How does a small protein hold on to a surface that is charged in both directions and only thinly greasy? That was the problem posed by our target, a fibrinogen C-terminal domain-containing protein from Pteriomorphia, a group of bivalve molluscs. The binder was a nanobody, which reaches out with three loops, CDR1, CDR2 and CDR3. Everything here, poses and outcomes alike, was computed from modelled complexes; nothing was measured. Residues are numbered sequentially along each chain.

Target: MENNLHTKFKKENENVTKFLVENFTETLENKLTCFSHSTLISGVDCADILKRCPNTRGKDGVYNIMNVIHKKKAVYCDMTTGNGGWTVIQRRVNGSVDFYRNWTEYKNGFGFADHEYWIGNDMLHSLTALNSQELRVDMERFNGEQAYAVYSSFSVGDEASKYSLQVDGYSGTAE

Starting nanobody: DVQLQASGGGSVQAGGSLRLSCVASQNISSFLSTGWYRQVPGSQRERVALIINRSLSYAGSVEGRFTISRDNAKNSIYLQMNNLKPEDSAVYYCRARRFTNYWGQGTQVTVSS

The two are predicted to dock like this:
Amino acid sequence: MENNLHTKFKKENENVTKFLVENFTETLENKLTCFSHSTLISGVDCADILKRCPNTRGKDGVYNIMNVIHKKKAVYCDMTTGNGGWTVIQRRVNGSVDFYRNWTEYKNGFGFADHEYWIGNDMLHSLTALNSQELRVDMERFNGEQAYAVYSSFSVGDEASKYSLQVDGYSGTAE
Amino acid sequence: DVQLQASGGGSVQAGGSLRLSCVASQNISSFLSTGWYRQVPGSQRERVALIINRSLSYAGSVEGRFTISRDNAKNSIYLQMNNLKPEDSAVYYCRARRFTNYWGQGTQVTVSS
């Protein structure tokens, strides 16, 4: 009788311990993935990073995203504009990066994520292939007026299609 | 996060000069535009001078009197204000924009006649 009671109690205790360890480990792993908003945080795009790590809201900067083949790429995330989570695909700031480039350079991307850059046509196709995305263009006129354009549907074809562009659903204040 | 610290304001007689400085916590070459706005109580902030990409933009009321410049090595933006007029009296704000605006705390400029 005592052995049956000890066995039952030990078995039930082991199940509770296993449950607590598994849940604690999963919670700890989730918190560790958001430990820093910089090099340790990653996702499939900036929207995914913001969803996984809400404390990145308002913390614009360089983050790592992972494409379909698990290759990391540094990109600039706008975590502030609108609902946040914008993956910057192109930035022109002061003309420091030459944008007169060949096919291979436009395919792979060039420039620097914290300055001027092009994300790369392969990455852009990867980001837009499964789900259509919004495209936002932010600009400032010479007189200091701010303007933007939003396209509700945006995708880029693969290299075989010559990275064919699809855009639709314009709104905004640009002309 | 971006922090902008403006300084160099003060009181000066009409016809005088002041130089404003703004120090940024991040590389100023990473912003689409940087520069200065000013505000009189009860009014909206108005553009004074901007560096947009590589172009300079001035409000008509200050053109020829004010000069904007920057020093990328010091992460600083400057406004040289010459031939100051009483209507130049305002709080001057440093602004940097990547996608949204970042504002400094402002520095008071008072020009007495």

The site mixed target arginines (Arg91, Arg92) with acids (Asp60, Asp114, Glu140), and set Val93 and Phe142 among them. A binder had to answer both charges and still find something to pack against. The starting nanobody had no reliably modelled pose, so at first its contacts could not be read. It was our first working design.

## Step 1: N53V and R97L

The first changes were N53V in CDR2, polar to greasy, and R97L in CDR3, charged to greasy. What Asn53 and Arg97 had touched was unknown. Against the target, the N53V, R97L variant was predicted to perform worse than the working design, which stayed as it was. The new residues had no dependable placement either. Losing arginine's positive charge near an acidic surface may have hurt, but the pair was tested together.

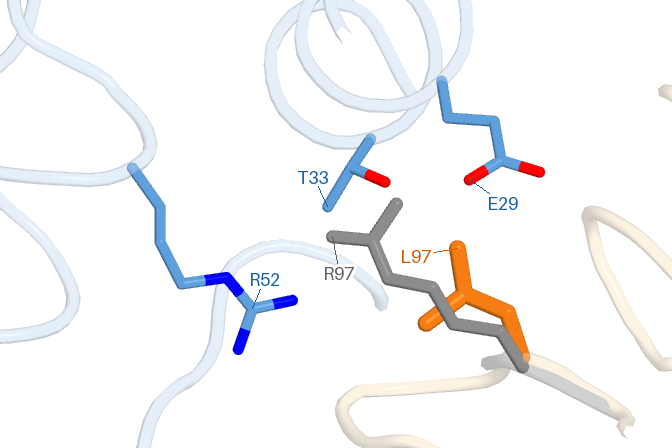
R97L, with the old side chain in gray, the new one in orange and target residues Glu29, Thr33 and Arg52 in blue. These views use one predicted model apiece and draw its polar contacts as dashes; the description keeps to bonds found in a majority of the models.

## Step 2: L32V and R98W

Next came L32V in CDR1, a slight trim, and R98W in CDR3, which swapped a positive charge for a large aromatic ring. Neither old residue had a readable contact. The variant's affinity probably sank below the working design's, so the changes were dropped. With no trustworthy pose before or after, the contacts could not say why.

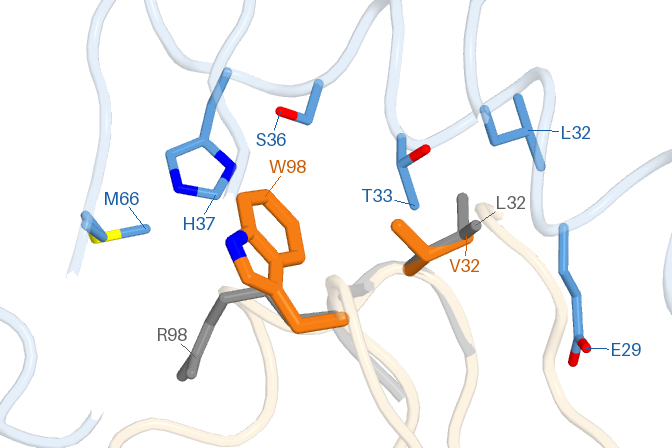
L32V and R98W, with target residues including Glu29, Leu32, His37 and Met66.

## Step 3: S33R and I52V

S33R put a long, charged side chain in CDR1 where a small hydroxyl had been; I52V shortened a greasy residue in CDR2. The old contacts were again unresolved. The pair was evaluated for its effect on binding to the target, and the predicted call was unfavorable. The working design was kept. The new contacts were no clearer, and the loss went unexplained.

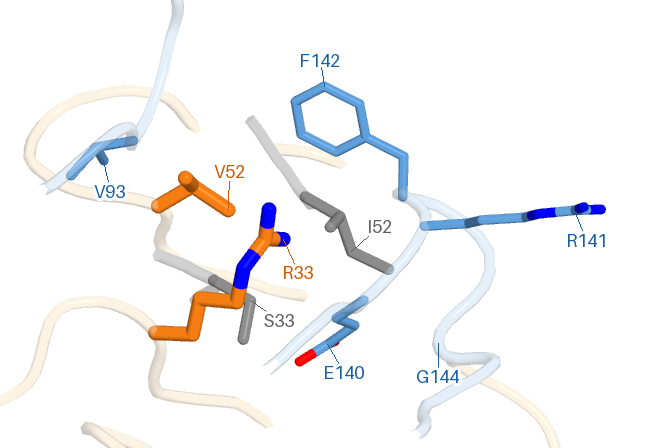
S33R and I52V, with target residues Val93, Glu140, Arg141, Phe142 and Gly144.

## Step 4: F31L and F99L

Two phenylalanines then became leucines: F31L in CDR1 and F99L in CDR3. Both stayed greasy but lost their flat rings, and what those rings had touched was not known. It was F31L with F99L that was being evaluated, and the resulting binder was predicted to be looser than the working design, which carried on unchanged. No firm contacts emerged. Lost aromatic surface is a possible reason, though nothing shows which ring mattered.

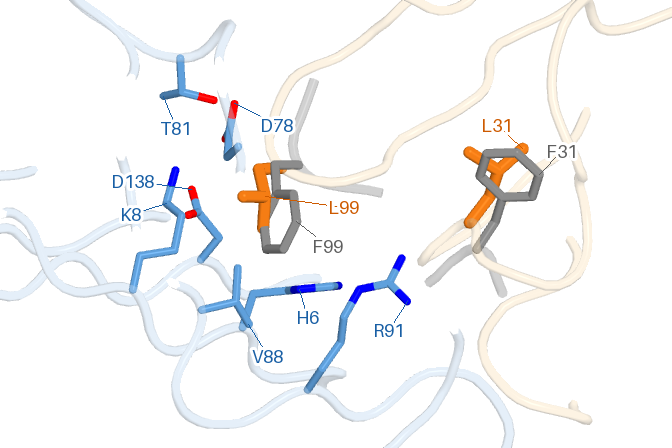
F31L and F99L, with target residues including Asp78, Val88, Arg91 and Asp138.

## Step 5: L32W and R97K

This step paired L32W, a much bulkier CDR1 residue, with R97K, which kept the positive charge in CDR3. The old residues still had no reliable contacts. Given L32W and R97K, the binder would likely bind the target worse, so neither was carried forward. The new pose was just as uncertain. Since lysine preserved the charge, loss of charge cannot be the explanation here; tryptophan's bulk might be.

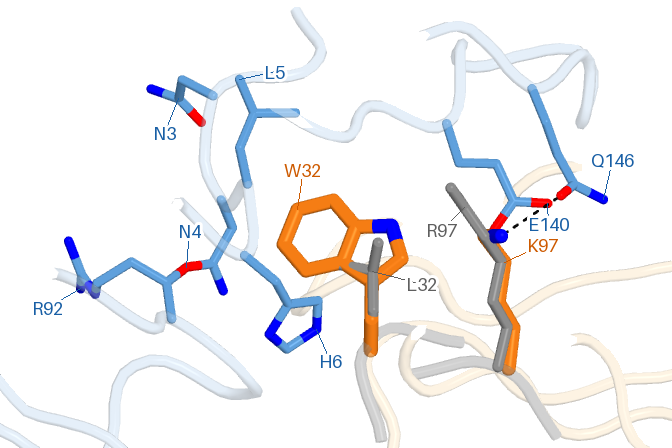
L32W and R97K, with target residues including Asn3, Arg92, Glu140 and Gln146.

## Step 6: S33T and N101I

S33T kept the CDR1 hydroxyl and added a methyl group, while N101I replaced a polar CDR3 side chain with a greasy one. Neither old side chain could be placed against the target. Against it, the variant was expected to perform worse than the working design, which we retained. Its contacts remained unreadable, and the cause with them.

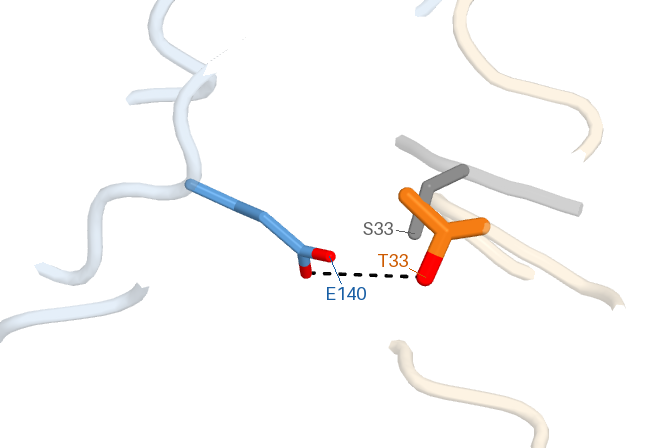
S33T, with target residue Glu140.

## Step 7: L32A and N53F

L32A cut a CDR1 side chain down to a single methyl group; N53F put a large aromatic ring in CDR2. The old leucine and asparagine had no settled contacts. The L32A, N53F variant's affinity probably rose far above the working design's, and it became the new working design. Now there was a pose to read: Ala32 packed against Val93, and Phe53 lay along Arg92, Val93, Asn94 and Gly95. Phenylalanine's broad greasy surface probably suited that stretch better than asparagine, but the two changes were not separated.

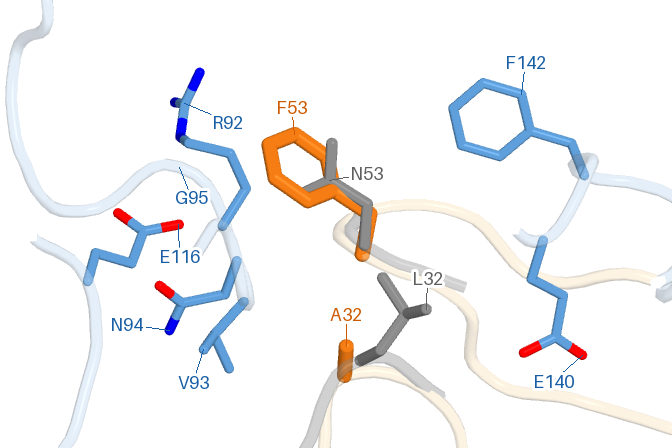
L32A and N53F, with target residues including Arg92, Val93, Asn94, Gly95 and Glu140.

## Step 8: S33P and F53M

S33P and F53M came next. Ser33 had been hydrogen-bonding to Glu140, and Phe53 packing along Arg92 to Gly95. The pair was evaluated for its effect on binding to the target, and the predicted call was strongly unfavorable. The working design stood. Both contacts disappeared along with the dependable pose. Proline has no hydroxyl, so it could not replace serine's bond to Glu140, which may be part of the reason.

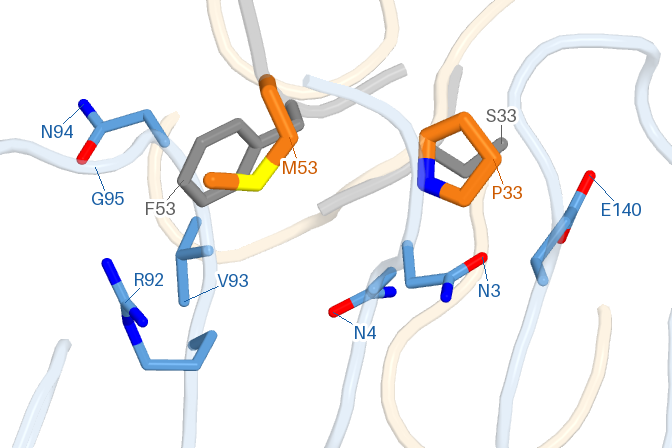
S33P and F53M, with target residues including Arg92, Val93, Gly95 and Glu140.

## Step 9: R97N and R98L

R97N and R98L removed two positive charges from CDR3. Arg97 had formed a salt bridge with Glu140, hydrogen-bonded to the backbone of Met139 and packed against Gln146. Arg98 had hydrogen-bonded to Tyr76 and packed on Arg91, despite the like charges. It was R97N with R98L that was being evaluated, and the resulting binder was predicted to be far looser than the working design, which was kept. No firm contacts survived. Asparagine is neutral and cannot form the salt bridge to Glu140, a likely contributor.

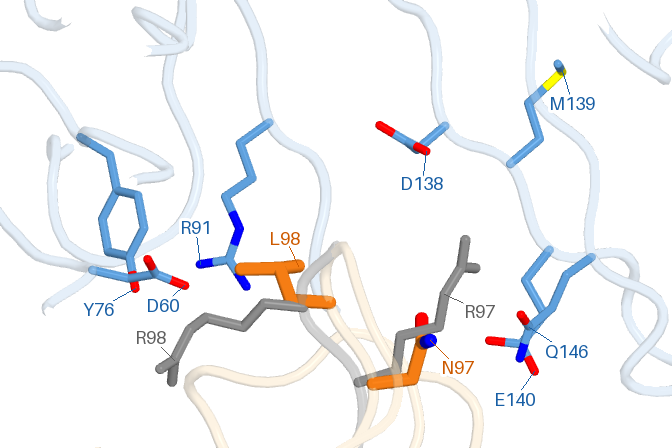
R97N and R98L, with target residues including Asp60, Tyr76, Arg91 and Glu140.

## Step 10: S29Y and L56I

S29Y added an aromatic ring in CDR1, and L56I reshaped a greasy CDR2 residue. Ser29 had offered His115 only a backbone hydrogen bond; Leu56 had no steady contact. Given S29Y and L56I, the binder would likely bind the target better, and both changes were carried forward. Tyr29 kept the backbone bond and also packed on His115, while Ile56 still touched nothing steadily. The added ring-to-ring contact is the likelier reason, although L56I was never tested alone.

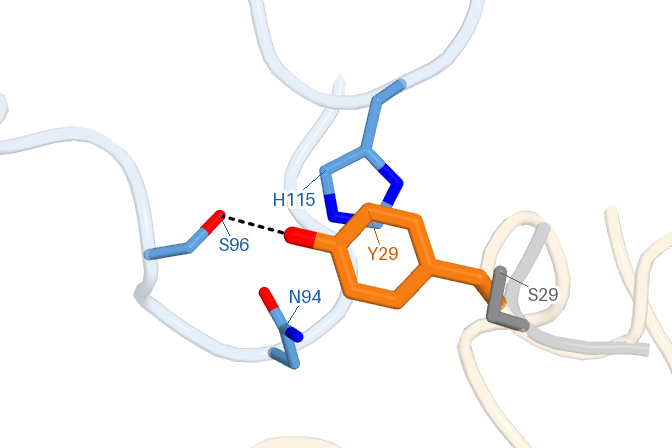
S29Y, with target residues Asn94, Ser96 and His115.

## Step 11: A32Y and F53N

A32Y enlarged the small CDR1 residue against Val93, and F53N returned CDR2 to its original asparagine, giving up the packing along Arg92 to Gly95. Against the target, the variant was predicted to perform far worse than the working design, which remained in place. The reliable pose was lost, and both contacts with it. Asparagine offers much less greasy surface than phenylalanine, which may explain some of the drop; tyrosine's bulk could explain the rest.

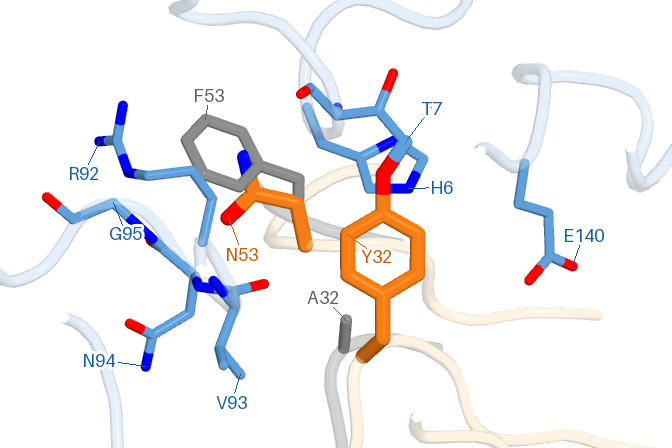
A32Y and F53N, with target residues including Arg92, Val93, Asn94 and Glu140.

## Step 12: F31M and T100I

F31M changed a CDR1 ring that had only grazed Arg91 and Val93. T100I changed a CDR3 threonine in light contact with Thr80 and Thr81. The variant's affinity probably rose above the working design's, so both changes were adopted. Met31 still only brushed Val93, but Ile100 now packed on Thr80. Nearby, Arg98 gained a salt bridge with Asp60 and a backbone hydrogen bond to Arg91, while losing its packing on Arg91. That new pairing of opposite charges may have helped, but which change brought it about is unclear.

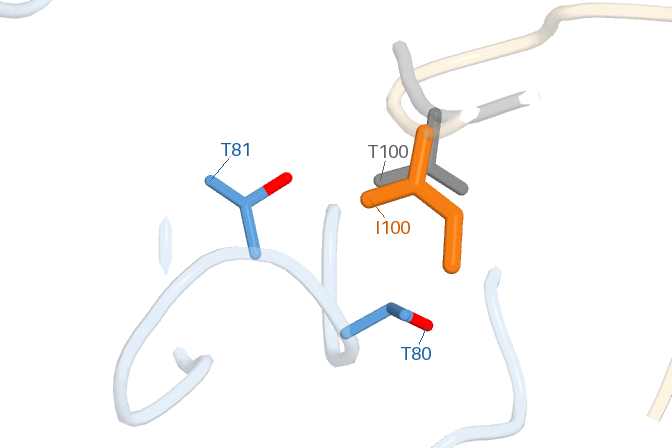
T100I, with target residues Thr80 and Thr81.

## Step 13: Y29L and I52F

Y29L removed the CDR1 ring that packed on Asp114 and His115. I52F put a ring in CDR2 where isoleucine had packed on Glu140 and Phe142. The pair was evaluated for its effect on binding to the target, and the predicted call was strongly unfavorable. The working design was left alone. Neither new residue had a dependable contact. Leucine lacks tyrosine's aromatic face for His115, one plausible loss, but the phenylalanine may have done as much harm.

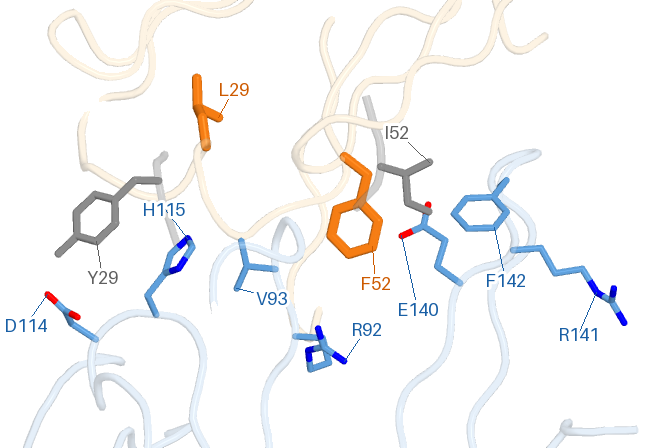
Y29L and I52F, with target residues including Val93, Asp114, His115, Glu140 and Phe142.

## Step 14: M31F and I52H

M31F restored the original CDR1 phenylalanine, where methionine had only skimmed Val93. I52H gave CDR2 a polar ring in place of the isoleucine on Glu140 and Phe142. It was M31F with I52H that was being evaluated, and the resulting binder was predicted to be looser than the working design, which went forward unaltered. Yet His52 still packed on Glu140 and Phe142, and Arg54 gained a hydrogen bond to the backbone of Gly95. Arg98 lost its backbone bond to Arg91. Histidine is more polar than isoleucine, perhaps a poorer match for Phe142.

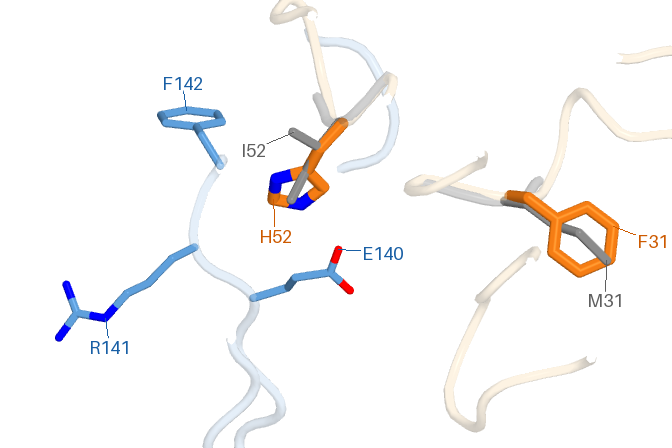
M31F and I52H, with target residues Glu140, Arg141 and Phe142.

## Step 15: I52M and R54Y

I52M kept CDR2 greasy but made the side chain more flexible. R54Y removed a positive charge that sat close to Arg92, along with packing on Gly95. Given I52M and R54Y, the binder would likely bind the target worse, and the working design was kept. Met52 packed on Glu140, Arg141 and Phe142, while Tyr54 made only slight contact with Asn94. Easing the clash of like charges evidently did not compensate; the lost packing on Gly95 may have counted for more.

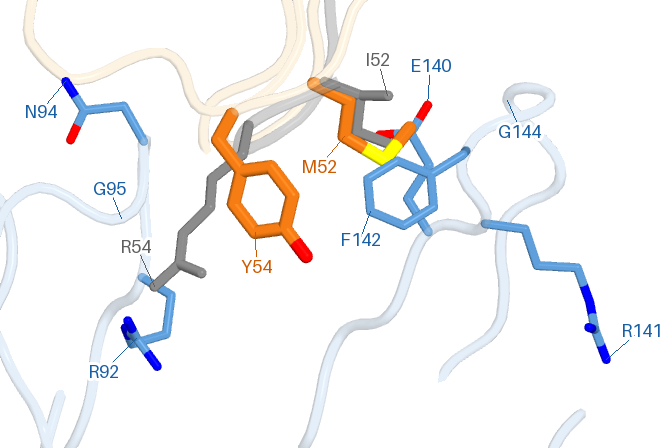
I52M and R54Y, with target residues including Arg92, Asn94, Gly95, Glu140 and Phe142.

## Where the design ended

The overall best was therefore the design from step 12, carrying S29Y, F31M, L32A, N53F, L56I and T100I. It was predicted to bind far better than the start, through an interface modelled with moderate confidence.

Final nanobody: DVQLQASGGGSVQAGGSLRLSCVASQNIYSMASTGWYRQVPGSQRERVALIIFRSISYAGSVEGRFTISRDNAKNSIYLQMNNLKPEDSAVYYCRARRFINYWGQGTQVTVSS

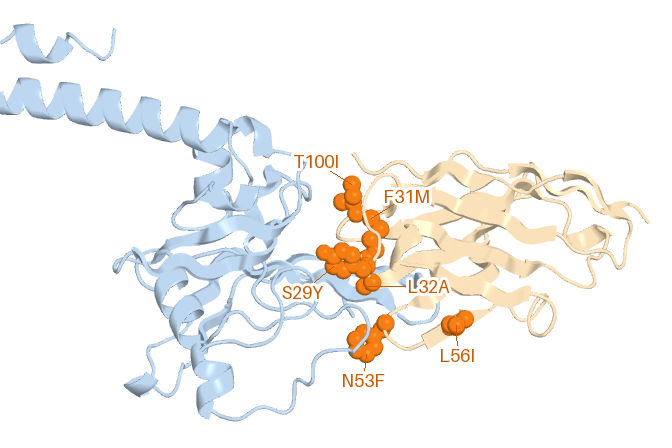
The whole final complex, with the target in pale blue, the binder in pale orange and the side chains changed from the start as orange spheres.

## What this target wants

The predictions favor a binder that meets the target's charges with opposite ones and lays greasy surface between them. In CDR3, Arg97 answers Glu140 and Arg98 answers Asp60; every replacement tried at either position was predicted to be worse, even lysine at 97, though always alongside another change. Arg95 also pairs with Glu140, but was never varied.

In CDR2, position 53 favors a large aromatic side chain along Arg92 to Gly95: valine, methionine and asparagine all fared worse in their pairs. Position 52 favors isoleucine against Glu140 and Phe142, over valine, phenylalanine, histidine or methionine. In CDR1, the predictions favor an aromatic residue at 29 beside His115, a small one at 32 beside Val93, and serine at 33, where its hydroxyl reaches Glu140.

What to avoid, then, is neutralizing the CDR3 arginines, putting bulk at 32, or trading away the ring at 53. Because changes always came in pairs, these are leanings, not isolated effects, and whether the final design truly binds is unknown.